The target is the ribosomal protein S18 acetylase RimI.

Target sequence: MEFTIRKAQAEDAELLHQLGRMTYSAHFKHMWVSAEELDAFIDKEYGLIELASSLAASNESWLIAETDKPIGFAKVTWNTPVPDSGMSGALLNKLYLNPEETGKNYGRWMFESIINEARDKREGYLWLEVLGENVRARKFYEAFGMQHIKDIPFITASQQSTLQILGMMI

Starting binder sequence: EEISEEKLKRFIEKGKEYAERNYPGYKLTMKLFKDDDGYSLLLFLKDENGDTIFKAFSLLEWEDDD

Computed backbone of the complex, before any changes:
Amino acid sequence: MEFTIRKAQAEDAELLHQLGRMTYSAHFKHMWVSAEELDAFIDKEYGLIELASSLAASNESWLIAETDKPIGFAKVTWNTPVPDSGMSGALLNKLYLNPEETGKNYGRWMFESIINEARDKREGYLWLEVLGENVRARKFYEAFGMQHIKDIPFITASQQSTLQILGMMI
Amino acid sequence: EEISEEKLKRFIEKGKEYAERNYPGYKLTMKLFKDDDGYSLLLFLKDENGDTIFKAFSLLEWEDDD
């Protein structure tokens, strides 16, 4: 089975809208106390207007992973300051697969593709934010050599949690 | 268990043949990647405009495909 990653185009907004909403709910709904807050977050992150704007932005890139069908996606924001660190790098905003596609090589291949794109853009650092309680994701990134840099709060009206900033030189 | 040098050379050659057949005119860069799950061949295919398509293959899955 062929595995392909391609750069998303403006025409992919509807695809990302559907795929992003489904994958976020599948992976994270159990971590949210308020269903209303979850829905608002999803609508903000994967709304068609926001996606169209992001797809047109020169400093943001979306990638779509495919086999015989779309199975995942990523978002990267280029040349982004790491909070309170004095460093800047490629921010990996999103890296998601359909739930049935996890536990294969696909996540590792997506991450390798992202590193290659970042190096092509002359980025020297790759970083991300991950929920502290998302142990599976943290272990995945640490296996690539990403290191914990700092904690920042993630606070809503209904709950408090911690985002960990992980990073690596590339 | 242990993968022979000949088997890895054939894997790389299949990747080159795949790129020549399916993406004529693209600039190909390949990387052989090994982790705990085995060998993967990573193909970075760049067109004349500089846009990149990424392809990846697992040694185990590709050898079992005809």

Every structure and outcome here is computed, and none is measured in an assay.

The first mutant has alanine in place of the binder's Ile53, leucine in place of Phe54 and glycine in place of Lys55. By the model, it is far less likely to bind than the starting design, which remains the reference. All three sit in the binder's third strand, where Ile53 only grazes the target. Phe54 packs against the target's Phe3, Ile5, Trp109 and Ser113, while Lys55 forms a salt bridge with Glu2 and a hydrogen bond with Thr4. The mutant has no reliable placement, and the blame cannot be divided among its mutations.

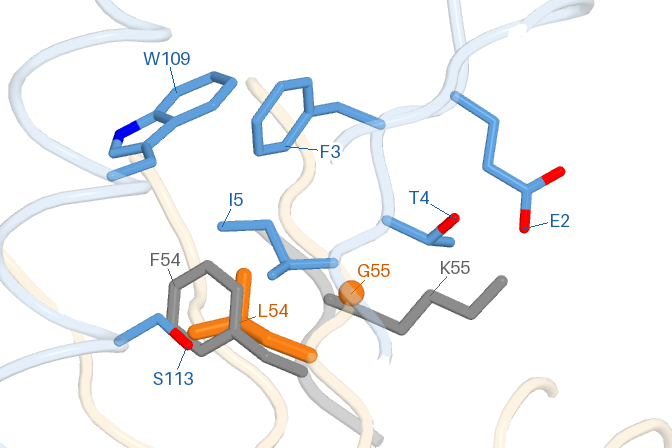
Leucine for Phe54 and glycine for Lys55 near the target's Glu2, Phe3, Ile5 and Trp109, with old side chains gray, new ones orange and target residues blue. Here and below, any dashes link polar atoms that lie close in one sampled model; the discussion ignores those that don't recur across predictions.

With tryptophan in place of Tyr18, in the binder's first helix, predicted affinity is lower. Tyrosine both packs against the target's Glu2 and hydrogen bonds to it. Tryptophan keeps only the packing, which suggests that the hydroxyl is useful here.

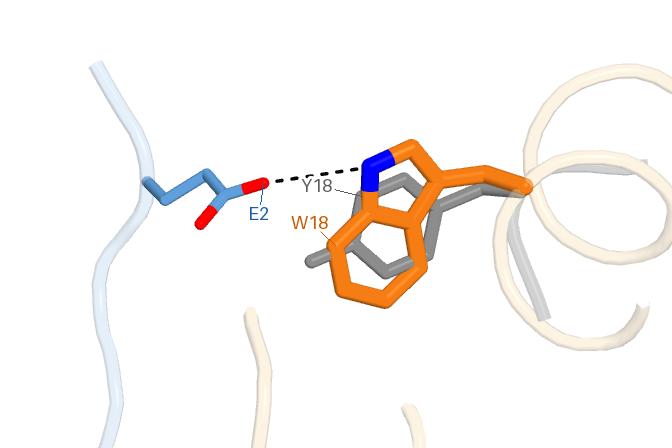
Tryptophan for Tyr18 beside the target's Glu2.

Serine in place of Asp35, glutamine in place of Ser40 and glutamate in place of Lys55 are together computed to be strongly unfavorable. In the reference, Asp35 pairs with the target's Arg108, Ser40 hydrogen bonds to Trp109, and Lys55 pairs with Glu2. The model cannot place the mutant with confidence. Losing the salt bridges and putting a negative charge beside Glu2 are plausible causes, though neither is tested alone.

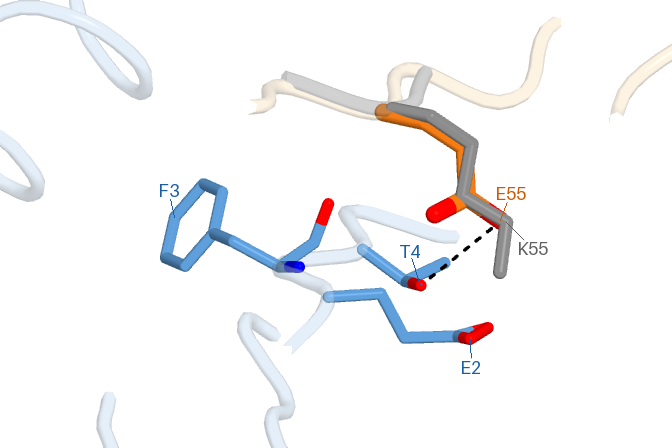
Glutamate for Lys55 with the target's Glu2, Phe3 and Thr4.

A mutant with asparagine in place of Phe54, methionine in place of Ala56 and phenylalanine in place of Ser58 is a poorer predicted binder. The original residues all lie against the target's Trp109 along one face of the third strand. Removing a ring at one end and adding bulk farther along may spoil that fit, but the mutant's pose is too uncertain to tell.

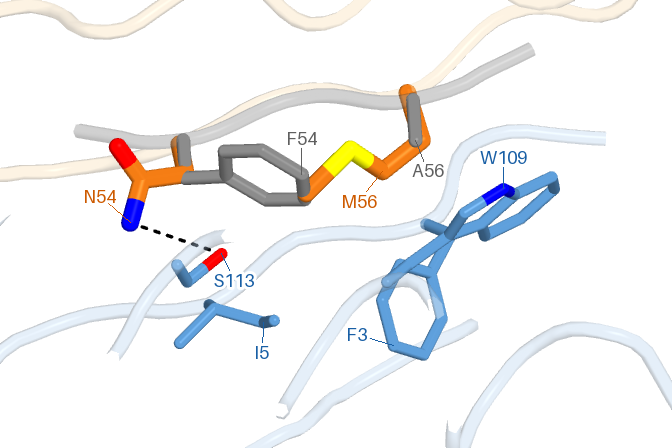
Asparagine for Phe54 and methionine for Ala56 near the target's Phe3, Ile5 and Trp109.

Combining arginine in place of Tyr18, isoleucine in place of Leu42 and histidine in place of Phe44 is expected to hurt. Tyr18 normally meets the target's Glu2. In the binder's second strand, Leu42 rests on the target's Trp109 and Glu112, and Phe44 on Asn116. No dependable complex emerges, so the individual effects are unknown.

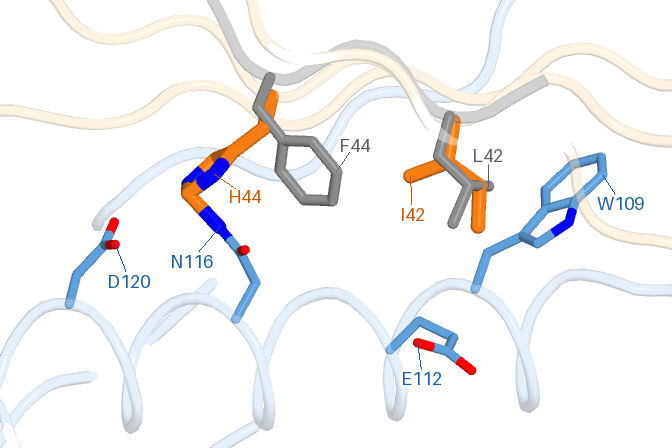
Isoleucine for Leu42 and histidine for Phe44 facing the target's Trp109, Glu112 and Asn116.

Tyrosine in place of Phe54 gives much higher predicted affinity, and this mutant becomes the reference. The backbone hydrogen bond to the target's Ile5 survives, as does packing on Ile5 and Ser113. The ring trades Phe3 and Trp109 for Asn116 and Glu117, and the residue now hydrogen bonds to both of these and to the backbone of Ser113. The added hydroxyl apparently suits this polar stretch of the target's helix, outweighing the binder's loss of packing between Asp35 and Arg108.

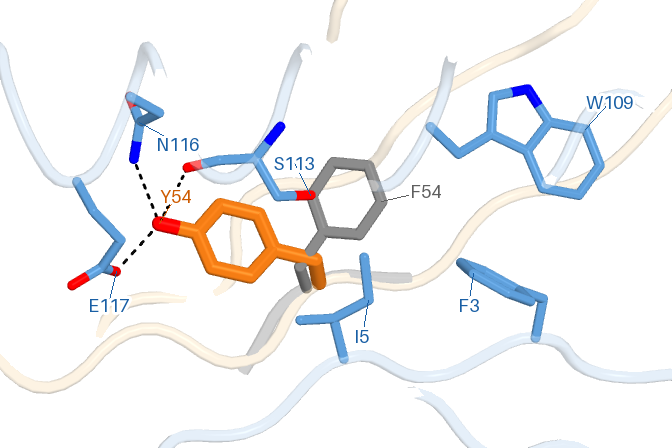
Tyrosine for Phe54 among the target's Ile5, Ser113, Asn116 and Glu117.

Methionine in place of Leu42 is computed to be favorable and is carried into the reference alongside Tyr54. With Tyr54 present, leucine only brushes the target's Trp109, Glu112 and Ser113. Methionine packs against Trp109 and Glu112, probably because its longer, unbranched side chain can reach across the gap.

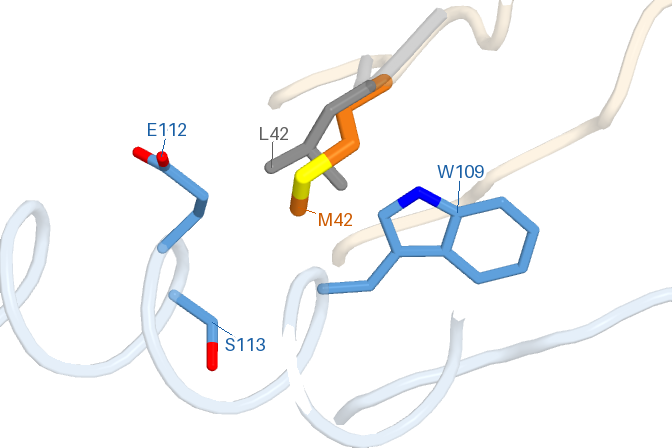
Methionine for Leu42 with the target's Trp109, Glu112 and Ser113.

Isoleucine in place of Tyr54 makes the design less likely to bind, by the model. It retains the backbone bond to the target's Ile5 and packs on Ser113, but it is short and has no polar group to engage Asn116 or Glu117. The binder's Lys31 also loses its salt bridge with Glu112.

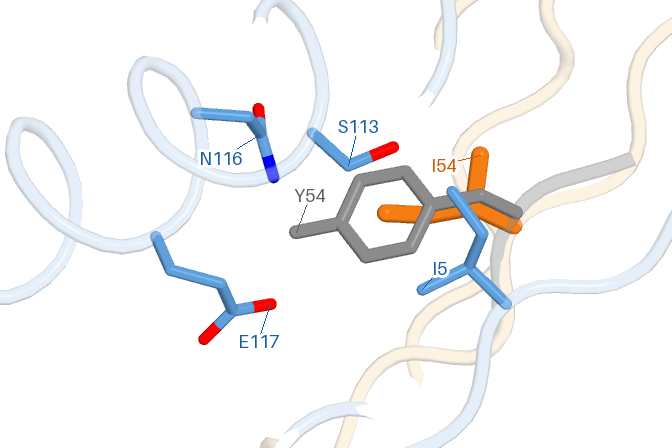
Isoleucine for Tyr54 near the target's Ile5, Ser113, Asn116 and Glu117.

Predicted affinity is far lower with leucine in place of Tyr54. Leucine keeps the backbone bond and packs against the target's Phe3, Ile5 and Trp109, much as phenylalanine did, while giving up Ser113, Asn116 and Glu117. Hydrophobic contact alone seems a poor substitute for tyrosine's reach and hydrogen bonding.

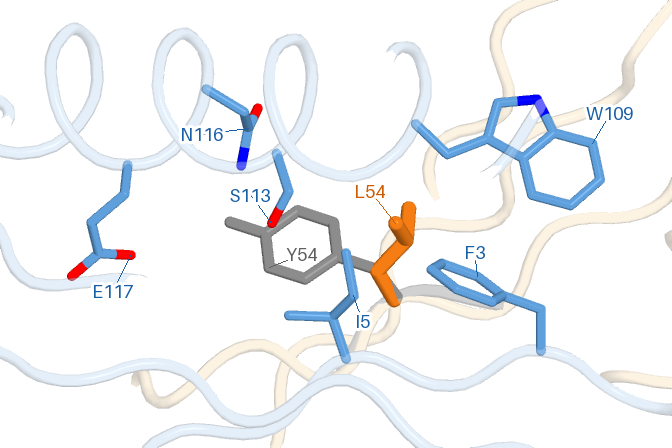
Leucine for Tyr54 with the target's Phe3, Ile5, Trp109 and Glu117.

Tryptophan in place of Thr52 leaves predicted affinity about the same, so the reference keeps threonine. Threonine, in the third strand, hardly reaches the target, whereas tryptophan packs on Asn116 and Asp120 and hydrogen bonds to the latter. The binder's Tyr54, however, loses its bond to the backbone of Ser113, which may cancel the gain.

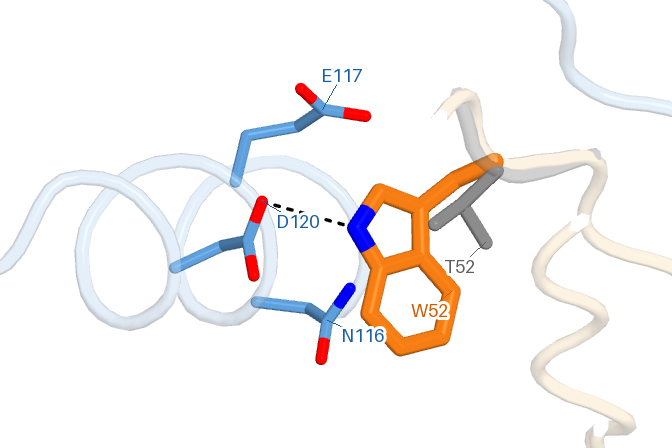
Tryptophan for Thr52 beside the target's Asn116, Glu117 and Asp120.

Leucine in place of Asp35 is computed to be neutral and is not kept. This loop position exchanges a salt bridge with the target's Arg108 for packing on Asn105 and Arg108, while the binder's Phe33 loses its packing on that arginine. Arginine has a hydrocarbon stem as well as a charged tip, which may be why either partner serves.

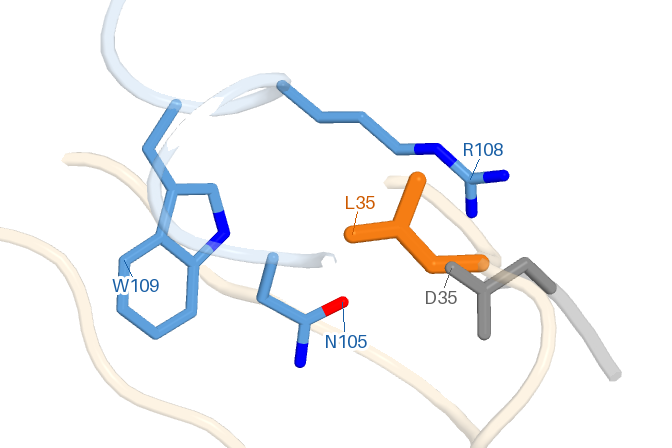
Leucine for Asp35 near the target's Asn105, Arg108 and Trp109.

Asparagine in place of Ile53 yields a poorer predicted binder. Neither residue does more than graze the target's strand around Ile5, so direct contacts explain little. The binder's nearby Lys55 does lose its hydrogen bond to Thr4. Isoleucine favors strand conformations more than asparagine does, and it may help hold this segment in position.

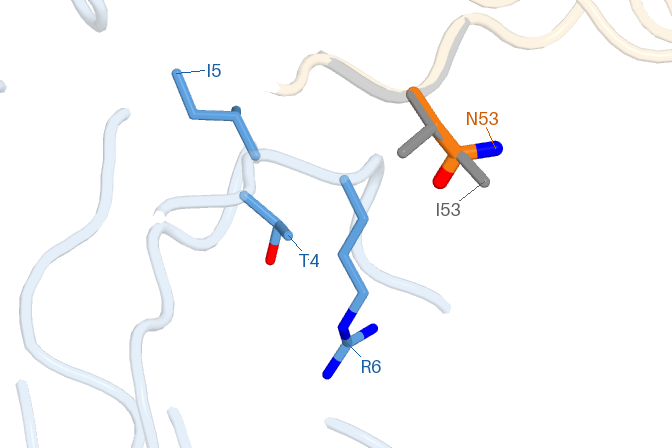
Asparagine for Ile53 alongside the target's Thr4, Ile5 and Arg6.

A mutant carrying leucine in place of Lys34, asparagine in place of Asp35 and tryptophan in place of Tyr54 is far less likely to bind, by the model. Lys34 scarcely meets the target's Arg108, but Asp35 forms a salt bridge with it, and Tyr54 bonds to Asn116 and Glu117. The mutant finds no trustworthy pose. Tryptophan may fit badly where tyrosine sits, although the accompanying mutations prevent a firm conclusion.

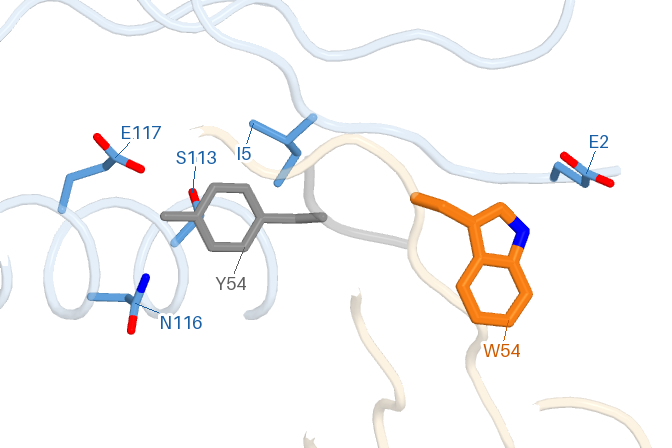
Tryptophan for Tyr54, with the mutant laid onto the earlier design's pose, near the target's Ile5, Ser113, Asn116 and Glu117.

Glutamine in place of Tyr54 is expected to hurt. It preserves the backbone bond to the target's Ile5, packing on Ser113 and a hydrogen bond to Glu117, but loses tyrosine's other contacts. New contacts from the binder's Asp35, Thr52 and Ile53 do not make up the difference. Taken with the other substitutions here, this suggests that the site rewards a ring and a polar tip together.

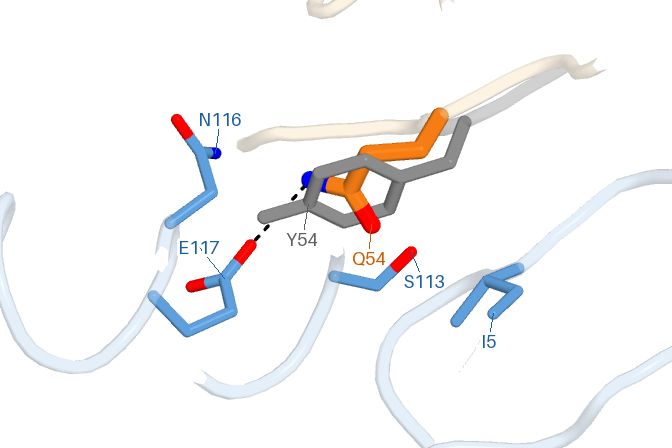
Glutamine for Tyr54 among the target's Ile5, Ser113, Asn116 and Glu117.

With phenylalanine in place of Lys34, predicted affinity barely changes, and the reference stands. Lysine, in the first strand, only skims the target's Arg108, and phenylalanine makes no lasting contact. A large hydrophobic group apparently adds little when it has nothing to rest against.

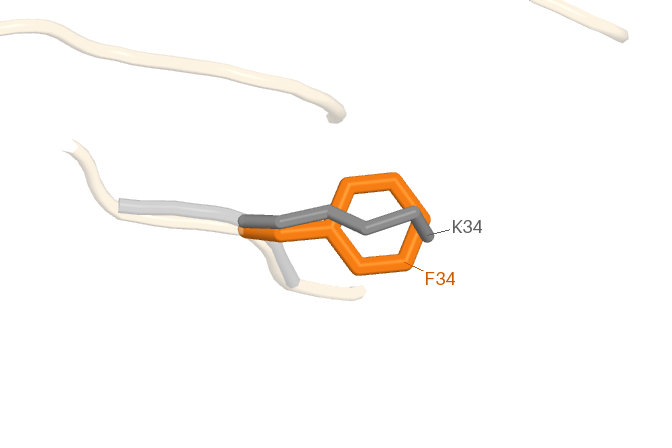
Phenylalanine for Lys34, with no target residue close enough to be drawn.

Arginine in place of Lys34, methionine in place of Phe44 and tyrosine in place of Phe57 together make no clear difference to predicted binding and are not adopted. Arg34 has no stable contact, and Met44 packs on the target's Asn116 as phenylalanine did. Position 57 goes from brushing Trp109 to packing on the target's Met1, as the binder's Tyr18 and Leu43 now also do. These gains may be offset by Tyr18 letting go of Glu2 and Tyr54 losing its bond to the backbone of Ser113.

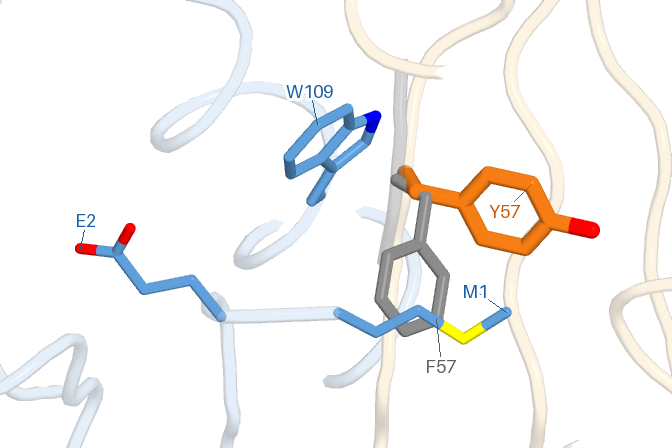
Tyrosine for Phe57 near the target's Met1, Glu2 and Trp109.

Arginine in place of the binder's Lys7, leucine in place of Phe33 and aspartate in place of Ser58 give a better predicted binder, which becomes the reference. Position 7, in the first helix, has no persistent target contact before or after. Leu33 packs on the target's Arg108 and Glu112 as phenylalanine did, and Asp58 lightly touches Asn105 and Trp109, where serine just reached Trp109. These contacts do not explain the gain, and no single mutation can be credited.

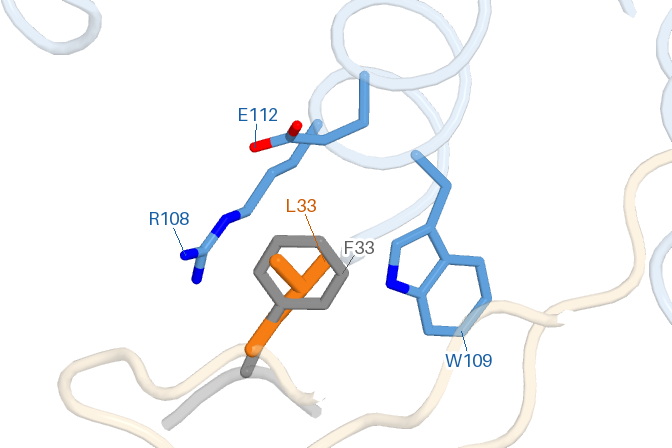
Leucine for Phe33 against the target's Arg108, Trp109 and Glu112.

That mutant is the best design overall. It carries Arg7, Leu33, Met42, Tyr54 and Asp58, has a confidently modelled interface, and is predicted to be far more likely to bind than the starting design.

Final binder sequence: EEISEERLKRFIEKGKEYAERNYPGYKLTMKLLKDDDGYSLMLFLKDENGDTIYKAFDLLEWEDDD

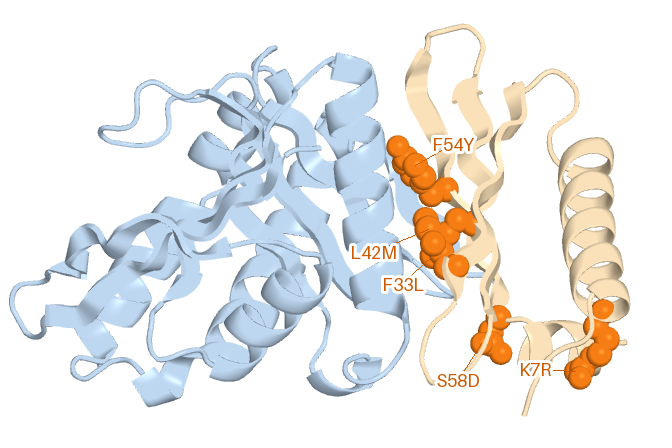
The whole final complex, with the target pale blue, the binder pale orange and the side chains that differ from the start as orange spheres.

For this target, the predictions favor a binder whose sheet pairs with the target's N-terminal strand and covers the helix from Asn105 to Asp120. Binder positions 54 and 56 supply the backbone bonds to Ile5 and Phe3. The clearest side-chain preference is tyrosine at 54, whose ring and hydroxyl span Ile5, Ser113, Asn116 and Glu117. Position 42 favors methionine, long and flexible enough to pack on Trp109 and Glu112. Tyrosine is preferred to tryptophan at 18, facing Glu2, and isoleucine to asparagine at 53.

The best model also has small residues at binder positions 40 and 56 against Trp109, and hydrophobic ones at 33 and 44 against the helix. Its Lys31, Lys46, Asp51 and Lys55 pair with the target's Glu112, Asp120, Lys7 and Glu2, respectively. None of these positions is tested alone, so their support is weaker. Position 35 accepts either aspartate or leucine beside Arg108, and extra bulk at 34 or 52 brings no predicted gain. The predictions argue against aliphatic side chains or glutamine at 54, and they suggest caution with any added contact that disturbs the bonds of Tyr54 or Tyr18.